Scientist: The target is a carbohydrate binding protein from Coprobacter.

Target sequence: MKKMLFCLLSLCFGLTAFAQENLLENGGFEDGIPAVVTGQKNTQGKWLAYYQAQRGGIETSECEGFKGKGLKVTVNKCEKPVWDNYIYQNLSLEPGQYEITFYAKASKNAAERTSLRVMIKPSTAPYLGDFKSPWSPKKKVTTEWQQFTQKFTITDDQEGVDNARFLITLEEPDIDFFIDEVTLTKIK

Starting minibinder: MPKLSKREQKRRLKLRLYARIERVAKPYNLDEAFYISHIAGMDDIKDLKEFERDLIELVEREEGR

Co-folded model of the target and the binder:
């Protein structure tokens, strides 16, 4: 009886160790902030911050987060088209259903819901296929921490799944974004 | 002309945007394949129209020289 009870406790511990975990590394930014790059890198499992210098410009720094440390992204320049400023992490994904959750605020109320977007896309040429999800958040980023959640589906016929890129695009100039607790989980 | 469904409006906008990207990507230093991938995944007509306006304004800025 006691041996069976210990086996059950060990099995329960093992089941919690197999609970759905965050597929992103360092989603809480406790292990450092993204290095800023002006050429995209396909390193997996590491946060990077990208801008295209003709139209974009961002800096990263550590901040007080929603929990513990967080990421501050200062947007110095954001000219149109706006997809030239983002933070990202490359990872491999399988077909399935996914949920993205993060906390964010800004130094001022963002002008649009689209001042911050979440995307997942192939990271290498050809950049074919997309992940079926709404990219625009349902609400604006404000000066108060808010939770943002989005779902998406990768279907069996999509290419580039093994080399996906998770991005948060920063699409408004002269604003600081504060981001913390970025999670990506497979839910089916 | 009859009023188009949202699905048909999106399809026409995306096709129009693909054609525009193919014309403007190289002269204006845009990564063609990267932008086509973004457009393919967009699901909001307002966002598609906003991006179309942004591309038109880019060309006007550069051609106004």
């Amino acid at each position: 009886m006691k041996k069976m009870l210990f086996c059950l406790l060990s099995l329960c511990f093992g089941l919690t160790a197999f609970a759905q975990e965050n597929l992103l590394e360092n989603g809480g930014f406790e292990d450092g902030i993204p290095a800023v790059v002006t050429g995209q890198k396909n390193t997996q499992g590491k946060w990077l911050a990208y801008y295209q210098a003709q139209r974009g410009g961002i800096e990263t720094s550590e901040c007080e987060g929603f929990k513990g440390k967080g990421l501050k992204v200062t947007v110095n320049k954001c000219e149109k088209p706006v997809w030239d400023n983002y933070i990202y992490q490359n990872l491999s994904l399988e077909p399935g259903q996914y949920e993205i959750t993060f906390y964010a605020k800004a130094s001022k109320n963002a002008a649009e819901r689209t001042s911050l977007r979440v995307m997942i896309k192939p990271s290498t040429a050809p950049y074919l296929g997309d992940f079926k999800s709404p990219w625009s958040p349902k609400k604006k980023v404000t000066t108060e921490w808010q939770q943002f959640t989005q779902k998406f589906t990768i279907t069996d016929d999509q290419e580039g799944v093994d080399n996906a890129r998770f991005l948060i695009t920063l699409e408004e100039p002269d604003i600081d974004f504060f981001i913390d607790e970025v999670t990506l989980t497979k839910i089916k | 002309m009859p009023k188009l469904s949202k699905r048909e409006q999106k399809r026409r906008l995306k096709l129009r945007l693909y054609a525009r990207i193919e014309r403007v990507a190289k002269p204006y230093n845009l990564d063609e394949a990267f932008y086509i991938s973004h457009i393919a995944g967009m699901d909001d007509i307002k966002d598609l129209k906003e991006f179309e306006r942004d591309l038109i304004e880019l060309v006007e800025r550069e051609e106004g020289r």

All structures and binding outcomes here are computed predictions, not assay measurements.

What does Y28F+F34W do to the binder?

Colleague: It is predicted to bind better and becomes the parent. In helix 2, W34 keeps phenylalanine's contacts with target Y86 and K121, reaches Y127 and L167, and hydrogen-bonds to the W83 backbone. Binder loop residue 28 gains a backbone hydrogen bond to target R55. The larger indole may fill the surface better, but either mutation could be responsible.

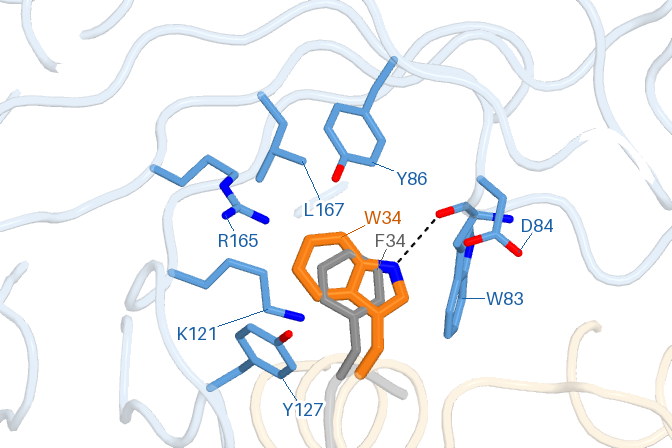
F34W, with the old side chain gray, the new one orange, and target residues including W83, Y86, K121 and Y127 blue. Each close-up shows one of several predicted models, with close polar atoms joined by dashes; the text counts only contacts that most of the models share.

Scientist: What about A33D, also in helix 2?

Colleague: Computed binding is about the same, so the parent keeps alanine. Both side chains rest against target P126 and Y127, and the carboxylate finds no new partner.

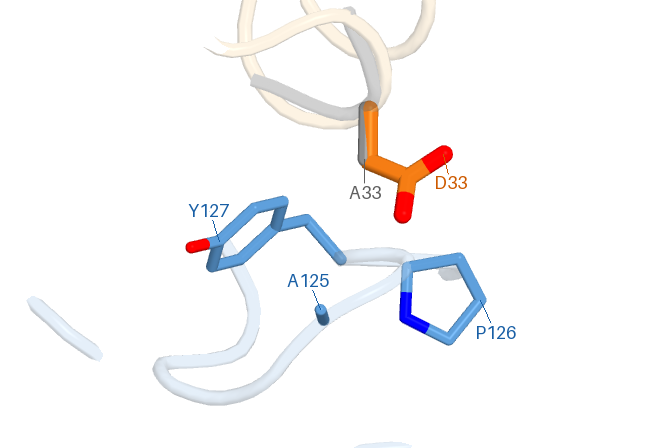
A33D beside target A125, P126 and Y127.

Scientist: And D54N+L58M, in helix 3?

Colleague: The predicted effect is positive, and both carry forward. Neutral N54 gives up aspartate's salt bridge to target K80 but lies against both K80 and P81. M58 touches target P81, as leucine does. These contacts don't clearly explain the gain.

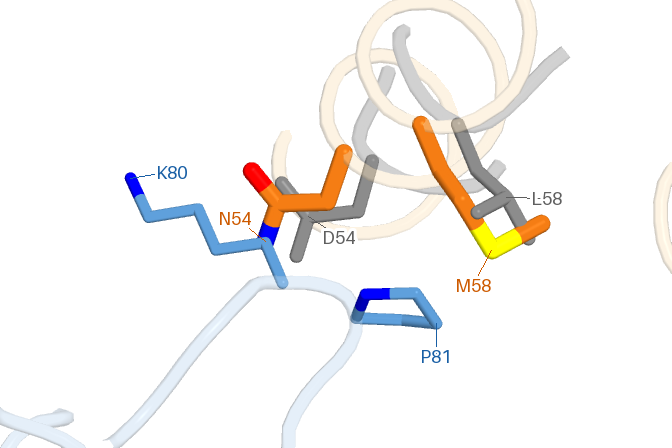
D54N+L58M with target K80 and P81.

Scientist: How does F28L+L30I fare, in the loop before helix 2?

Colleague: It is a poorer predicted binder than the parent. L28 retains the backbone hydrogen bond to target R55. However, L30 nestles against target R55 and P81, whereas I30 only grazes R55. That lost packing may be the cost, though this pair can't separate the mutations.

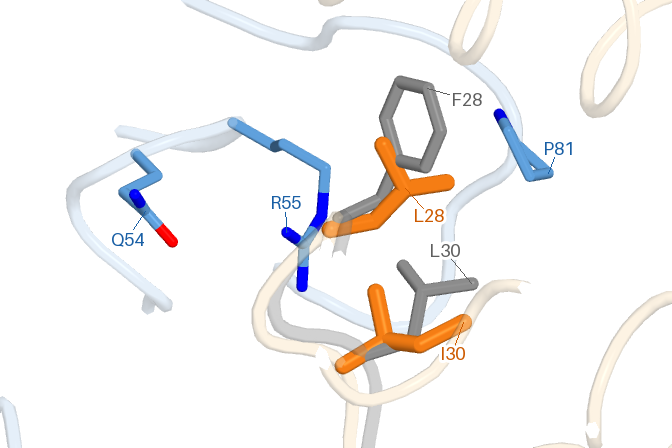
F28L+L30I near target Q54, R55 and P81.

Scientist: What happens with E50W, in helix 3?

Colleague: Computed binding goes down. Glutamate forms a hydrogen bond with target T114 and a salt bridge with R117. Tryptophan trades those for packing against target V82 and T114, which apparently doesn't replace the polar pairing. E50 stays.

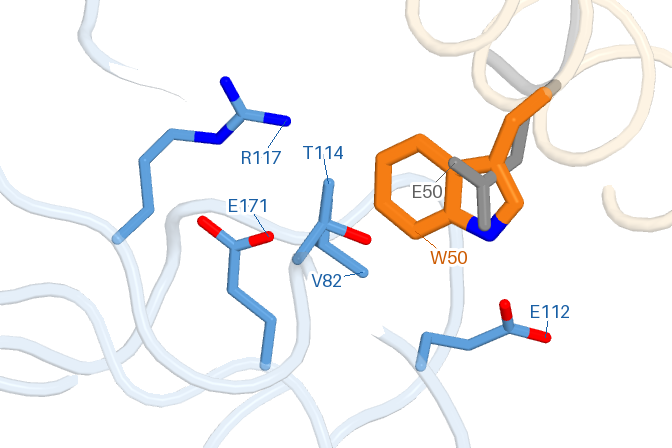
E50W among target V82, T114 and R117.

Scientist: And L30I by itself?

Colleague: That mutant is predicted to bind worse. Leucine's close contact with target R55 and P81 dwindles to a brush. Isoleucine is similarly hydrophobic but branches nearer the backbone, so shape seems to matter here.

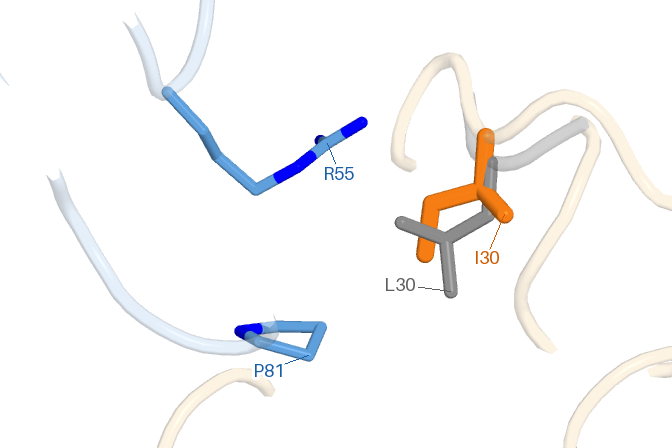
L30I beside target R55 and P81.

Scientist: What does G41L do, at the end of helix 2?

Colleague: The predicted effect is negative. Glycine only skims target K132 and S133, while leucine meets K121 and makes a backbone hydrogen bond to W135. Those added contacts don't explain the decline, though the helix end may favor glycine's small size or flexibility.

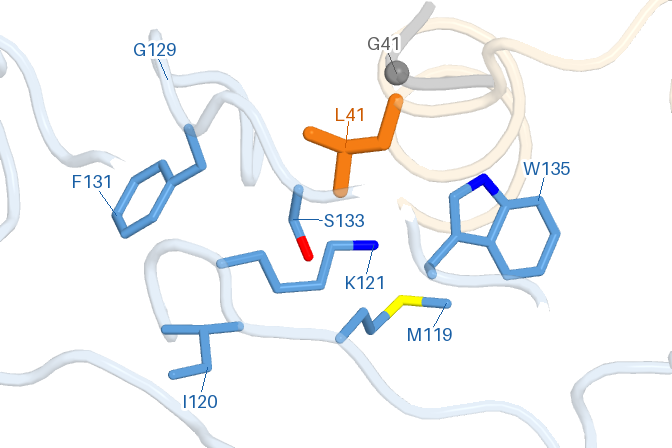
G41L with target M119, K121, S133 and W135.

Scientist: How about F28Q+N54K?

Colleague: It is far less likely to bind, by the model, and has no reliable placement on the target. In the parent, F28 bonds through its backbone to target R55, and N54 sits against target K80 and P81. A lysine there might repel K80, but losing the loop's aromatic ring could also contribute.

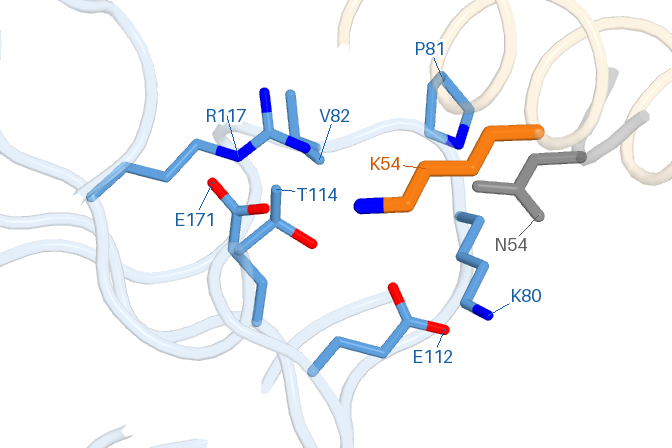
N54K near target K80, P81 and V82.

Scientist: What about H38N, in helix 2?

Colleague: Computed binding goes up sharply, making this the parent. Asparagine preserves histidine's packing against target W83, M119 and P134 and adds a hydrogen bond to K121, so the compact amide seems to fit better. Elsewhere, binder W34 gains contact with target M119, and binder N54 bonds to the target P81 backbone. Binder M58 and R61 lose their respective contacts with target P81 and K80.

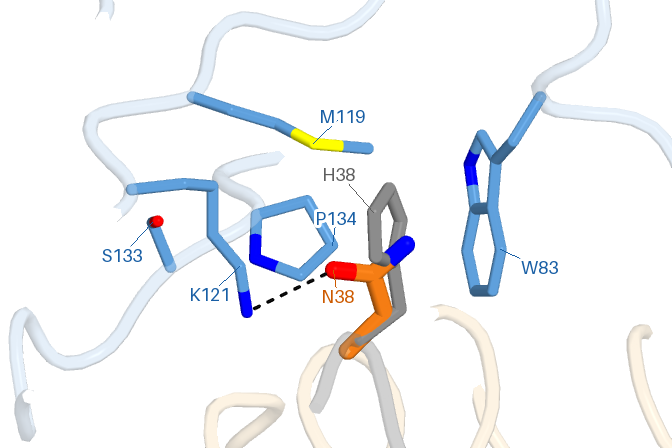
H38N among target W83, M119, K121 and P134.

Scientist: And F51K, in helix 3?

Colleague: It is predicted to bind far worse. Phenylalanine covers a hydrophobic patch formed by target P81, V82 and W83, and with lysine no dependable complex emerges. A flexible, charged side chain is probably a poor substitute on that surface.

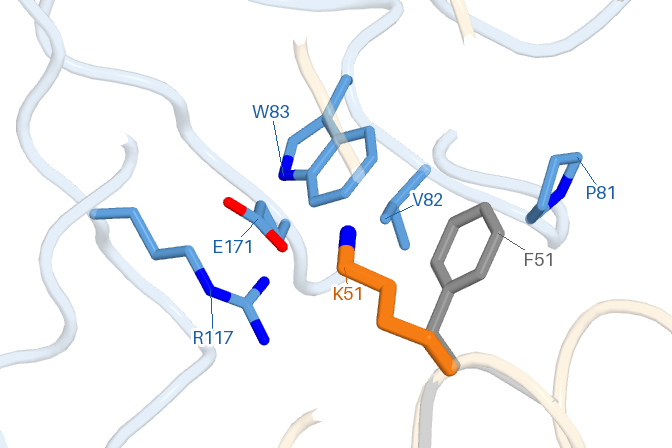
F51K overlaid on the parent's pose, with target P81, V82 and W83.

Scientist: What does G41F give?

Colleague: A much poorer predicted binder. Glycine lies just within reach of target K132, S133 and P134. A ring might crowd that loop, but the mutant's position is too uncertain to tell.

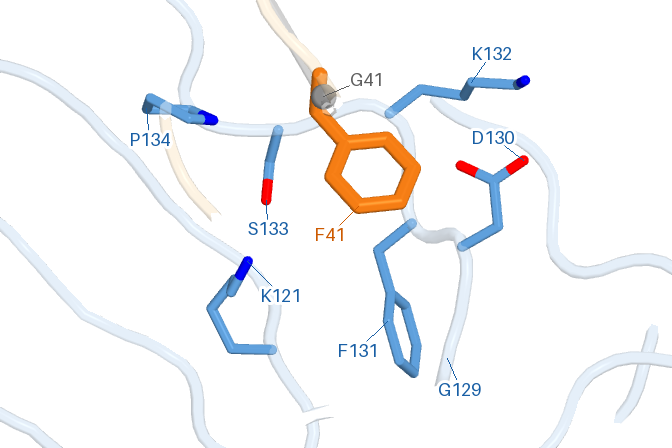
G41F overlaid on the parent's pose, near target K132, S133 and P134.

Scientist: And G41I?

Colleague: Computed binding drops steeply. Unlike glycine, isoleucine presses against target M119 and P134, while binder W34 and N38 lose their respective contacts with those residues. W34 picks up target Y86, but binder S37 loses its backbone hydrogen bond to target K121. Bulk here seems to disturb the surrounding fit, consistent with the leucine and phenylalanine results.

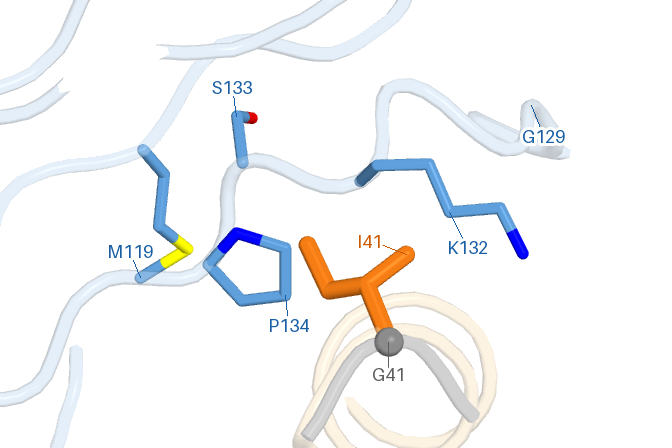
G41I beside target M119, S133 and P134.

Scientist: How does W34L+S37R do, in helix 2?

Colleague: The predicted effect is strongly negative. Tryptophan spans target M119, K121, Y127 and L167, whereas leucine reaches only K121. Arginine exchanges serine's hydrogen bonds to target K121 for packing against Y127 and L128 and a bond to the G129 backbone. Binder D31, A33 and N38 lose contacts too. Both the missing ring and the longer side chain could be responsible.

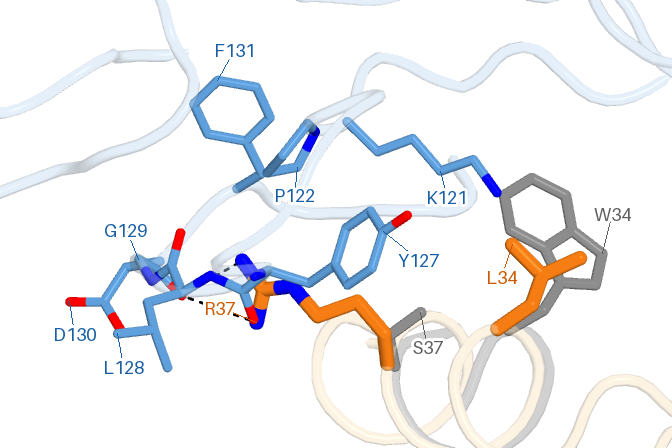
W34L+S37R with target K121, Y127, L128 and G129.

Scientist: What about Y35F+M42Q, in helix 2 and the following loop?

Colleague: That mutant is predicted to bind much worse, and it docks differently. Y35 lies against target P81 and W83 and hydrogen-bonds to D84 and the V82 backbone. F35, lacking the hydroxyl, holds no consistent contact. Q42 keeps methionine's contact with target W83 but loses P134. The hydroxyl may help orient the binder, although its effect isn't isolated.

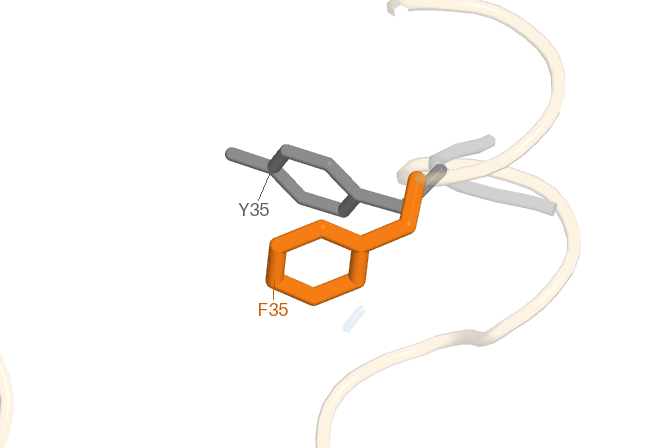
Y35F with the parent overlaid on the new pose, and no target residue near enough to draw.

Scientist: And S37T+E50H?

Colleague: By the model, it is much less likely to bind, with no trustworthy bound arrangement. Threonine's extra methyl might disturb serine's hydrogen bonds to target K121, and histidine lacks the negative charge that pairs with target R117. Their separate effects are unknown.

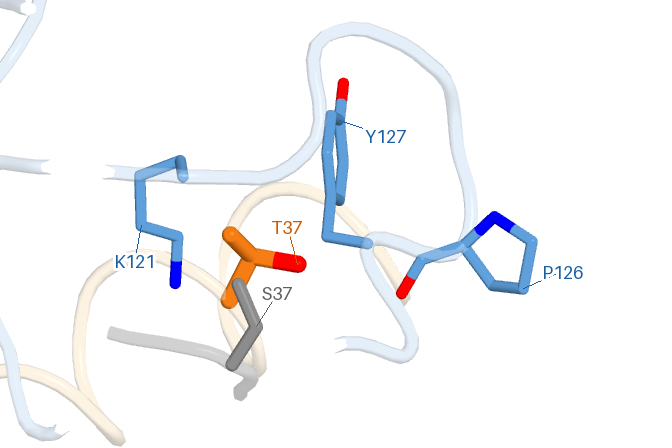
S37T overlaid on the parent's pose, with target K121, P126 and Y127.

Scientist: What happens with A33T+E50Q?

Colleague: Computed binding falls a long way, and the binder's placement is unresolved. Threonine adds branching beside target P126 and Y127, while glutamine cannot form the salt bridge to target R117. Charge loss would fit the other E50 mutants, and A33D is tolerated in an earlier parent, but threonine could still contribute.

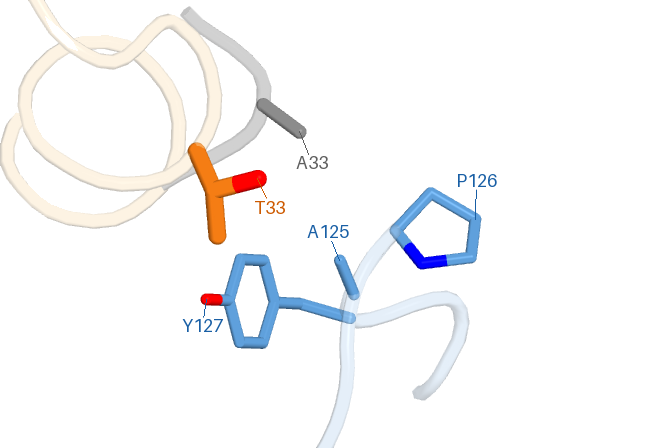
A33T overlaid on the parent's pose, beside target A125, P126 and Y127.

Scientist: Which design comes out best overall?

Colleague: The one carrying Y28F+F34W+H38N+D54N+L58M. It is a far better predicted binder than the start, with a confidently modelled interface.

Its sequence: MPKLSKREQKRRLKLRLYARIERVAKPFNLDEAWYISNIAGMDDIKDLKEFERNLIEMVEREEGR

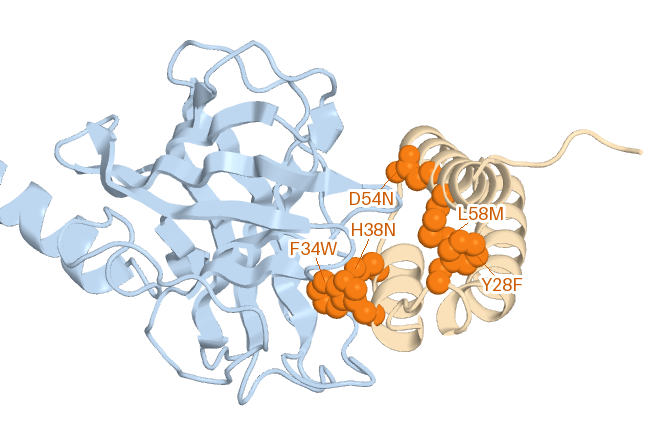
The final complex, with the target pale blue, the binder pale orange, and side chains differing from the start as orange spheres.

Scientist: So what does this target want from a binder?

Colleague: The predictions favor hydrophobic cover over target P81, V82 and W83, supplied by binder F51 with L30 and Y35 alongside. They also favor a compact amide at binder 38 that bonds to target K121, the clearest single gain, and glutamate at binder 50 facing target R117.

Other preferences rest on paired mutations and are less certain. On the binder, these are a broad aromatic at 34, tyrosine's hydroxyl at 35, a small hydrogen-bonding residue at 37, methionine at 42 and a neutral amide at 54.

The predictions argue against bulk at binder G41, isoleucine at 30, lysine at 51 and possibly 54, and giving up the acid at 50. Extra contacts alone are no reason to expect better binding, especially when neighboring residues lose theirs.